Scientist: The target is a DUF1579 domain-containing protein from Actinomycetes.

Target sequence: MSDHEAPTGAPIPPTPHPTLRELDILEGEWRLEGRDSSGQPFTGSVTRRWLDGGFFLTQETRMDGQPHDGIEYIGYDSATGMLRSMLFSAEGPGPFCPFALEYFWQVEGDNLTIWHGEKGSPALFTGTIDRNAATVQGAWEWPGGGYQVDATRVPNREDQ

Starting binder sequence: MSLFEKVKKFYRHSLFMFRFVPGHGKELMAIKKKLDGKEGEVSIEDLKKILKTLEKIAKKVPPGEQSEKRMKYLKELQKEVEEAS

This is the structural model for those sequences.
């Protein structure tokens, strides 16, 4: 065992955990096309951007025609070793709107999994990332509901 | 607090969870327009219809403790609106 002085210098500034790089493919503007559990089509959008510093990816999801707005922050939780997010409502917390909704995120190869609560959570997203096509195809499922969704990255104006 | 204001508050506080139920956007926007308008232009019958629509959507959100509290409050509010008619 190597002998080591007790640490007496300034702490090393934190840097974003490498696991956050698994989310890089998801950054940017995405167009959603999907079907609800009744087969009715819907569209929407997702905007994801890294906060300065790189510790949190923000996500704003909008289903077209719906009057809801909110923002989600996805980061790395060192206590559990997992990617974790908190979704906040633009309407604020209230008796039927929690302070935030918590999700856990996992990227394993091309597989994206997001769930609410514990691993046995009833609300689960499963999807497949096609990195060459810049698409994600997947579905949310829970008792009594769910939807299928295909997300496609929208080129930014500078790429056109 | 009036029944109109109670229904409006219920709608606003429940809307966060309705993002998980796509396909009801037109219904939700129609309800928003009525509730953003004048109380005197919204009848008791309108409030009944609004709550019925919101119940349909609320049944489709993920289950859990908050969903149960929301449904209990909705049922109580429906009773109040019914008793006022």
């Amino acid at each position: 065992m190597s002998d080591h002085e007790a640490p007496t210098g300034a702490p090393i500034p934190p840097t974003p955990h490498p696991t956050l790089r698994e989310l890089d493919i998801l950054e940017g503007e995405w167009r959603l096309e999907g079907r609800d559990s009744s087969g009715q089509p819907f569209t929407g959008s997702v905007t994801r951007r890294w906060l300065d510093g790189g510790f949190f990816l923000t996500q704003e999801t909008r289903m077209d025609g719906q009057p809801h707005d909110g923002i989600e922050y996805i980061g790395y939780d060192s206590a559990t070793g997992m990617l974790r997010s908190m979704l906040f409502s633009a309407e604020g917390p209230g008796p039927f709107c929690p302070f935030a909704l918590e999700y856990f995120w996992q990227v394993e190869g091309d597989n994206l999994t997001i769930w609410h609560g514990e691993k046995g959570s009833p609300a689960l997203f499963t999807g497949t990332i096609d990195r060459n096509a810049a698409t994600v195809q997947g579905a949310w499922e829970w008792p009594g509901g769910g939807y299928q969704v295909d997300a496609t990255r929208v080129p930014n104006r500078e790429d056109q | 607090m009036s029944l109109f204001e109670k229904v409006k508050k219920f709608y606003r506080h429940s809307l966060f969870m309705f993002r998980f139920v796509p396909g009801h956007g037109k219904e939700l926007m129609a309800i928003k327009k009525k509730l953003d308008g004048k109380e005197g232009e919204v009848s008791i019958e309108d409030l009944k219809k609004i709550l019925k629509t919101l119940e349909k959507i609320a049944k489709k959100v993920p289950p859990g403790e908050q969903s149960e509290k929301r449904m209990k409050y909705l049922k109580e509010l429906q009773k109040e609106v019914e008793e006022a008619s």

All structures and binding effects discussed here are computed predictions, not experimental measurements.

The first step is R70->M, in helix 4 of the binder. What happens?

Colleague: Predicted binding is stronger, and the mutation is kept. Arginine lies against the target's F96 and hydrogen-bonds to its backbone. Methionine keeps only the packing, which suggests that a nonpolar contact is enough here. Elsewhere, binder R19 gains a hydrogen bond to target Y103.

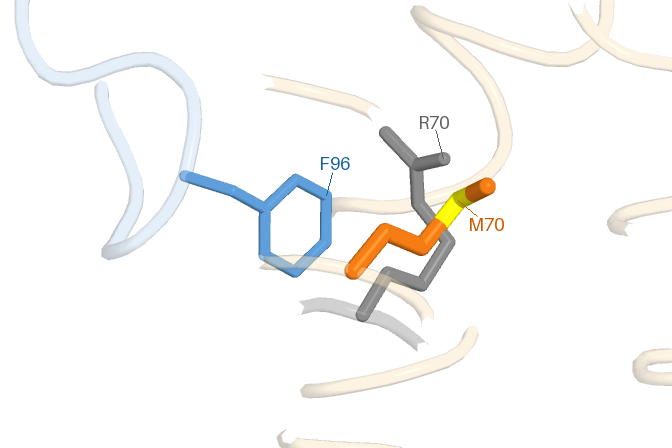
R70->M beside target F96, with the old side chain in gray, the new one in orange and the target in blue. Here and below, any dashes link polar atoms that lie close in one sampled model; some don't hold up in repeat predictions, and the text doesn't count them.

Scientist: What about M70->V at the same position?

Colleague: Predicted affinity is higher again, so valine carries forward. Both residues touch target F96, and the shorter, less flexible valine may do so at a lower cost in lost motion. Contacts also shift along binder helix 1, so the cause may not be purely local.

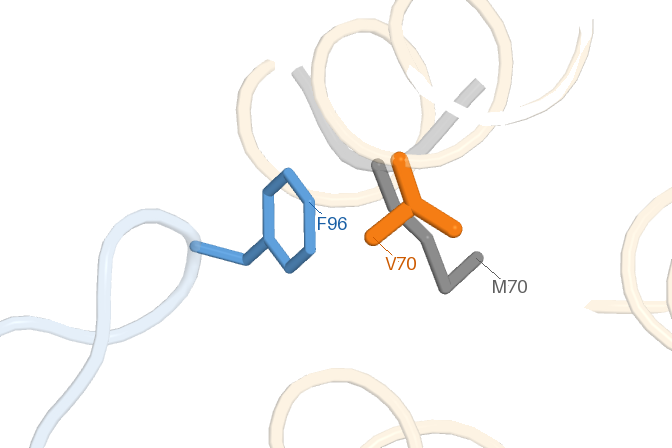
M70->V next to target F96.

Scientist: How does P22->L fare, in the loop after helix 1?

Colleague: Predicted binding is much weaker than for the best design so far, so proline stays. It rests on target F42 and Y147. Leucine reaches those and M63 too, but the neighboring binder V21 loses its backbone hydrogen bond to target Q66. Proline's rigid ring probably helps shape this loop.

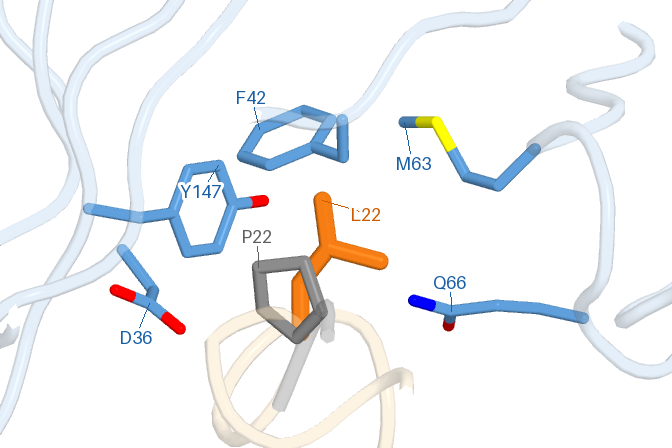
P22->L among target D36, F42, M63, Q66 and Y147.

Scientist: And G25->Q, in helix 2?

Colleague: That lowers predicted affinity and is dropped. Glycine only grazes target G65 and Q66, whereas glutamine settles against both and hydrogen-bonds to the backbone of target D64. However, binder F20 loses contact with target Y103 and W142, and that aromatic packing may be worth more than the local gain.

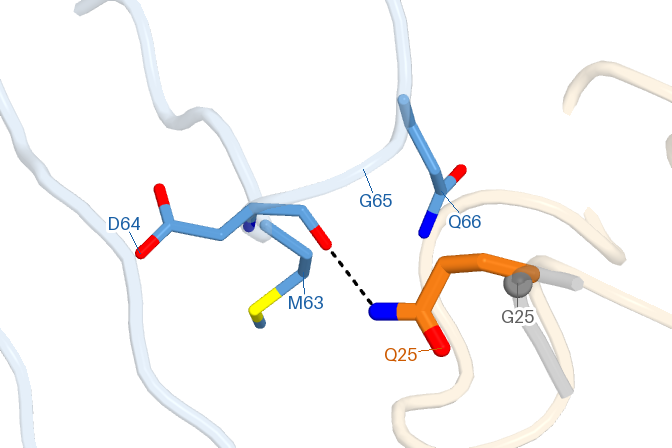
G25->Q with target M63, D64, G65 and Q66.

Scientist: What does S14->M do in helix 1?

Colleague: It makes predicted binding far weaker, so serine remains. Serine sits at the edge of target F96, while methionine finds no lasting partner on the target. Binder F10 and H13 both lose their contacts with F96, although binder M17 gains one. The larger side chain may change how the helix sits.

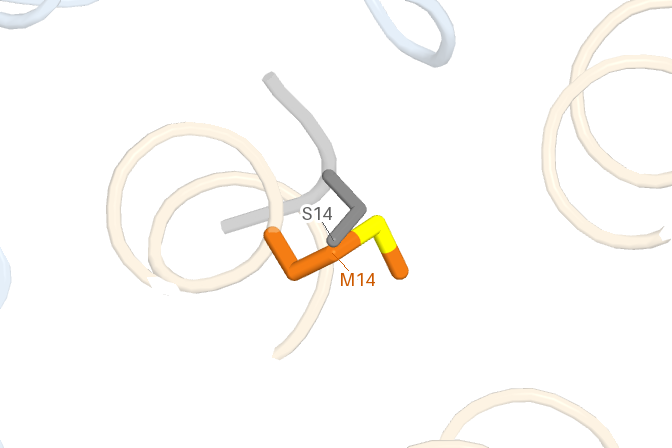
S14->M, with no target residue near enough to show.

Scientist: Back in the loop, what comes of P22->W?

Colleague: Predicted affinity is much lower, and proline is retained. Tryptophan adds target L32 and M63 to the contacts with F42 and Y147, yet the backbone hydrogen bond from binder V21 to target Q66 disappears, as it does with leucine. Loop geometry seems to matter more here than covering extra surface.

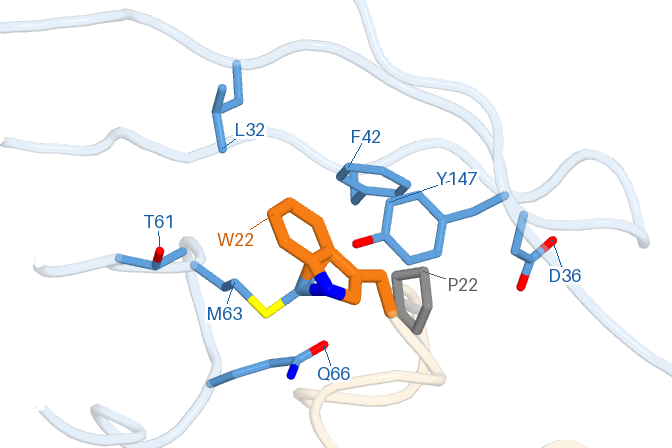
P22->W surrounded by target L32, D36, F42, T61, M63, Q66 and Y147.

Scientist: How about V61->W, in the loop between helices 3 and 4?

Colleague: The result is weaker predicted binding, so valine stays. Either side chain only brushes target W142, so the larger ring adds little there. Meanwhile, binder F20 loses its contact with W142, and binder V21 its hydrogen bond to target Q66. The bulk may disturb the fit indirectly.

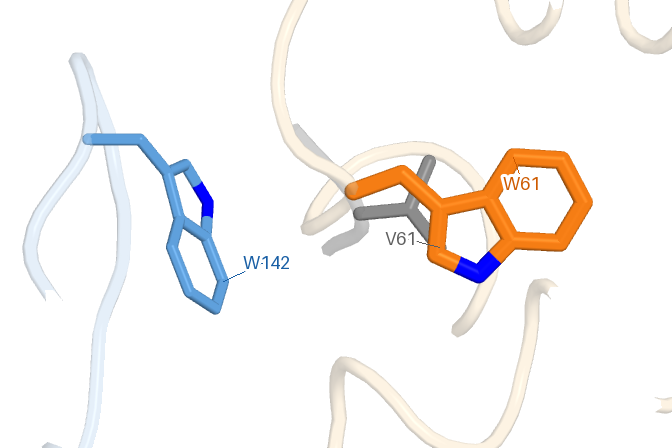
V61->W near target W142.

Scientist: What is the effect of F16->V, in helix 1?

Colleague: Predicted binding strengthens, and this becomes the best design so far. Phenylalanine contacts target F96, C97 and L101; valine keeps the latter two and trades F96 for S89. With no contacts changing elsewhere, a compact nonpolar side chain appears to fit this spot better.

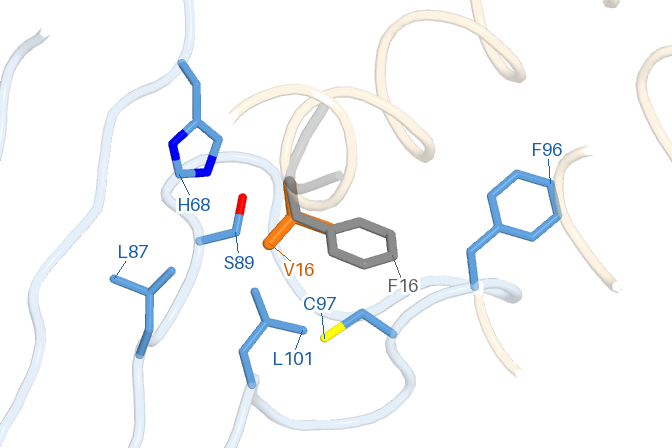
F16->V with target H68, L87, S89, F96, C97 and L101.

Scientist: The next step is M17->L + Q66->R, in binder helices 1 and 4. How does the pair do?

Colleague: Together they give higher predicted affinity, and both are kept. Binder residue 17 has only a glancing contact with target L101, before and after. The binder's Q66 skims the target, whereas arginine hydrogen-bonds to the backbone of target F96 and A100 and lies along C97 and L101. Its long stem and hydrogen-donating tip suit such a site, but this step cannot separate the effects of the two mutations.

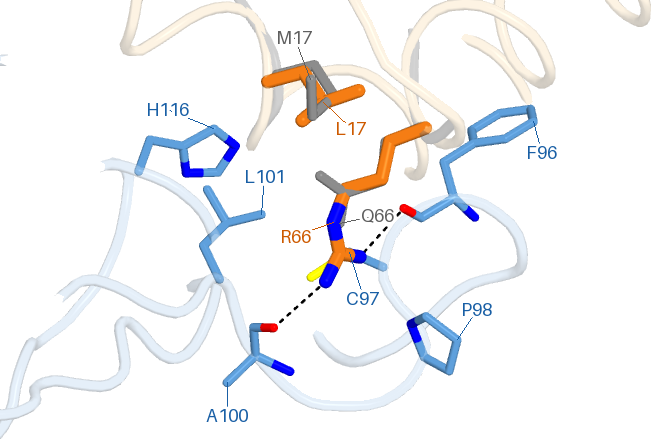
M17->L + Q66->R with target F96, C97, P98, A100, L101 and H116.

Scientist: What if that position then changes by R66->L?

Colleague: Predicted affinity drops, so arginine remains. Leucine touches target F96, but its side chain cannot form the hydrogen bonds, and it gives up the packing against C97 and L101. With binder L17 unchanged, this supports a contribution from the arginine itself.

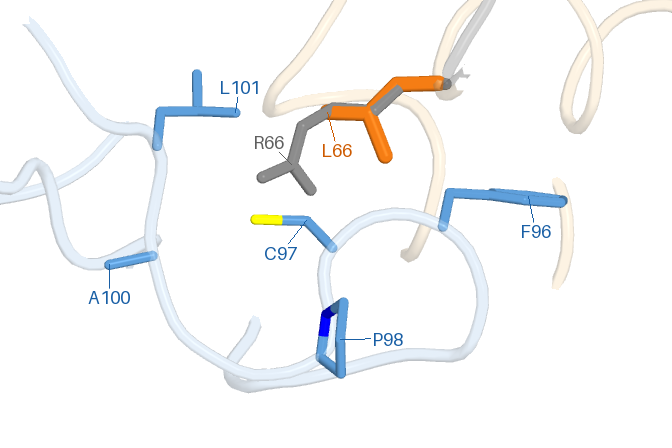
R66->L beside target F96, C97, P98, A100 and L101.

Scientist: And P62->M, in the loop before helix 4?

Colleague: Binding is predicted to be far weaker, and the mutation is set aside. Proline sits against target A123 and W142, and methionine also reaches W140. But binder F20 loses target H116 and W142, and binder R19 loses its hydrogen bond to target Y103. A longer residue or a looser loop may displace those helix 1 side chains.

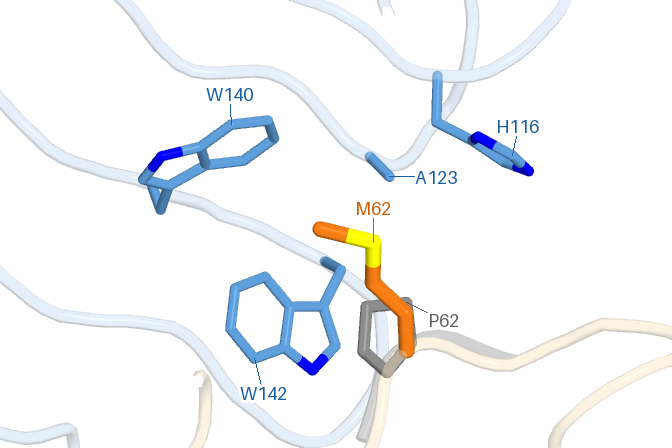
P62->M among target H116, A123, W140 and W142.

Scientist: What happens with M29->Y + V61->W, in helix 2 and the loop after helix 3?

Colleague: The pair has lower predicted affinity, so neither is kept. Tyrosine extends methionine's contact with target P67 to G65 and Q66, while tryptophan again hardly meets target W142. Binder R19 loses its bond to target Y103, and binder F20 comes away from Y103 and W142. Since V61->W alone is unfavorable in an earlier design, the tyrosine's own effect is unclear.

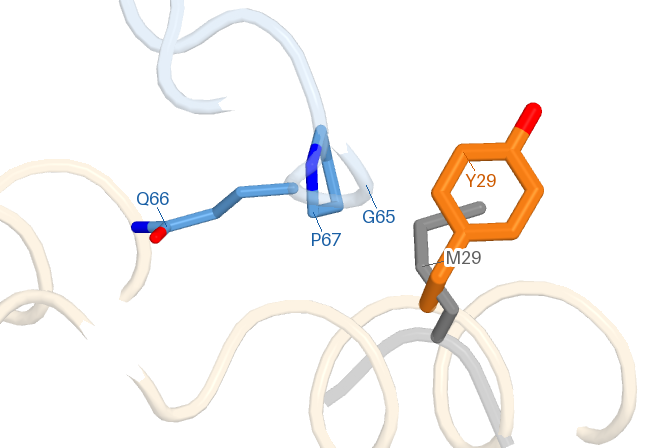
M29->Y with target G65, Q66 and P67.

Scientist: How does K60->T, in helix 3, compare?

Colleague: Predicted binding is weaker than for the best design so far, which keeps its lysine. Both residues hydrogen-bond to target W142 through their backbone, so the direct contact does not explain the difference. The cost may lie elsewhere: among other shifts, binder R19 loses its salt bridge to target D69 and its hydrogen bond to Y103.

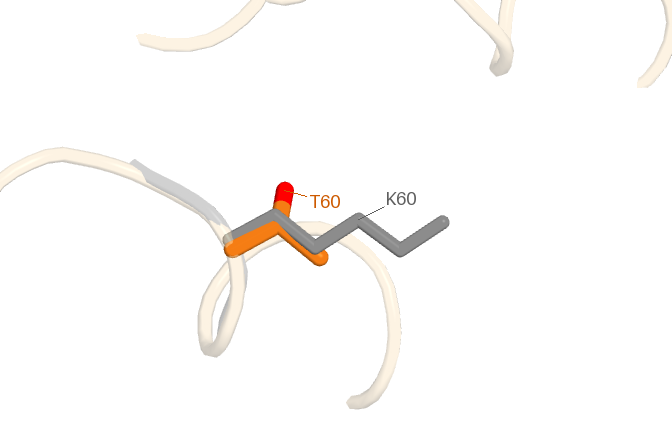
K60->T, shown without any target residues.

Scientist: What about V16->K, in helix 1?

Colleague: Predicted affinity falls sharply, so valine is retained. Lysine still touches target S89 and C97 and adds a hydrogen bond to the backbone of G92, but it loses L101. The salt bridge between binder R12 and target E91 also goes, as does the bond from binder R19 to target Y103. A long, charged side chain seems poorly suited to this partly nonpolar site.

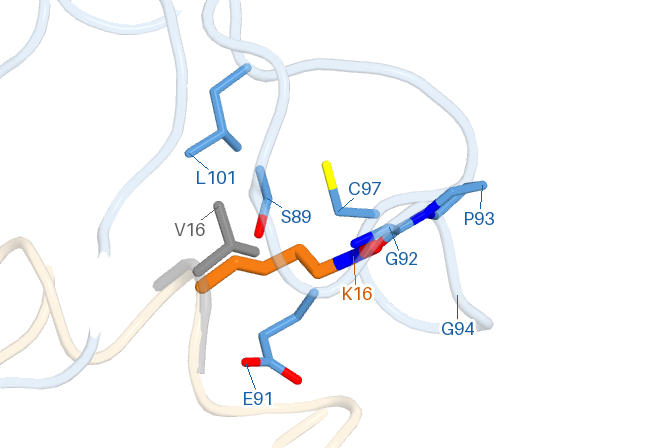
V16->K with target S89, E91, G92, P93, G94, C97 and L101.

Scientist: And P62->Y, back in the loop before helix 4?

Colleague: It gives much weaker predicted binding, and proline stays. Tyrosine preserves the contacts with target A123 and W142, and both touches and hydrogen-bonds to H116. Yet binder R19 and F20 suffer the same losses as with methionine here. Both larger residues may be crowding the surface that F20 uses.

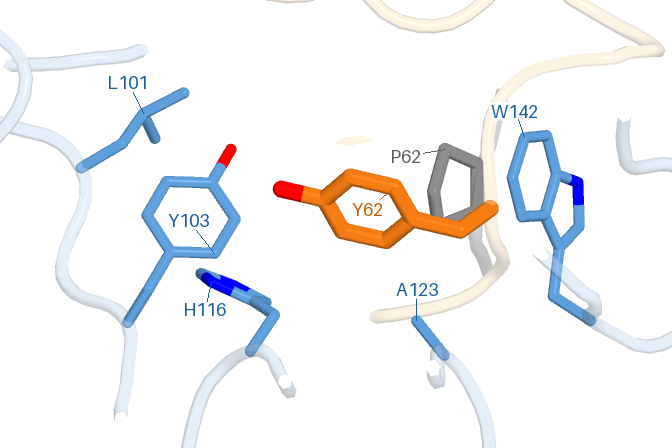
P62->Y among target L101, Y103, H116, A123 and W142.

Scientist: Which design is best overall?

Colleague: The one carrying F16->V + M17->L + Q66->R + R70->V, whose predicted binding is far stronger than that of the starting binder.

Its sequence is: MSLFEKVKKFYRHSLVLFRFVPGHGKELMAIKKKLDGKEGEVSIEDLKKILKTLEKIAKKVPPGERSEKVMKYLKELQKEVEEAS

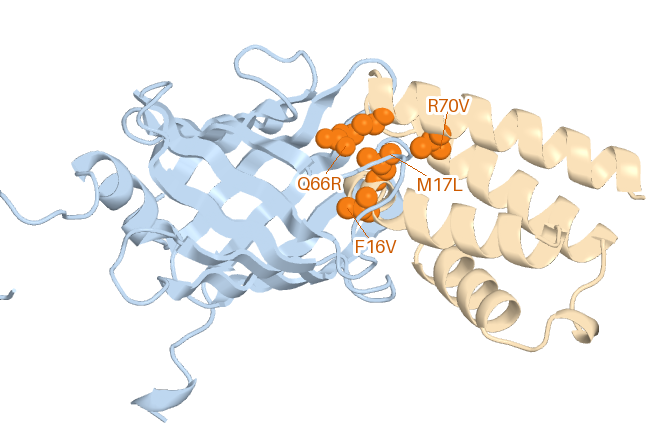
The whole final complex, with the target in pale blue, the binder in pale orange and the side chains that differ from the start as orange spheres.

Scientist: So what does this target want from a binder?

Colleague: The predictions favor surrounding target F96 with binder F10, H13, K69, V70 and Y73. Compact, nonpolar valine is the best of the residues tried at binder positions 16 and 70. At binder position 66 they favor arginine, which can both pack against the target and hydrogen-bond to its backbone.

The favored design also sets the aromatic binder F20 against target L101, Y103, H116 and W142. Positive side chains supply the salt bridges: binder R12 pairs with target E91, and binder R19 pairs with target D69 while bonding to Y103. Proline is preferred in the loops, at binder position 22 against target F42 and Y147, and at binder position 62 against target A123 and W142.

On the binder, the predictions argue against large replacements for those prolines, extra bulk at positions 14, 25 and 61, lysine at 16 and threonine at 60. Above all, they disfavor gaining a local contact at the expense of the ones binder R19 and F20 make around target Y103 and W142.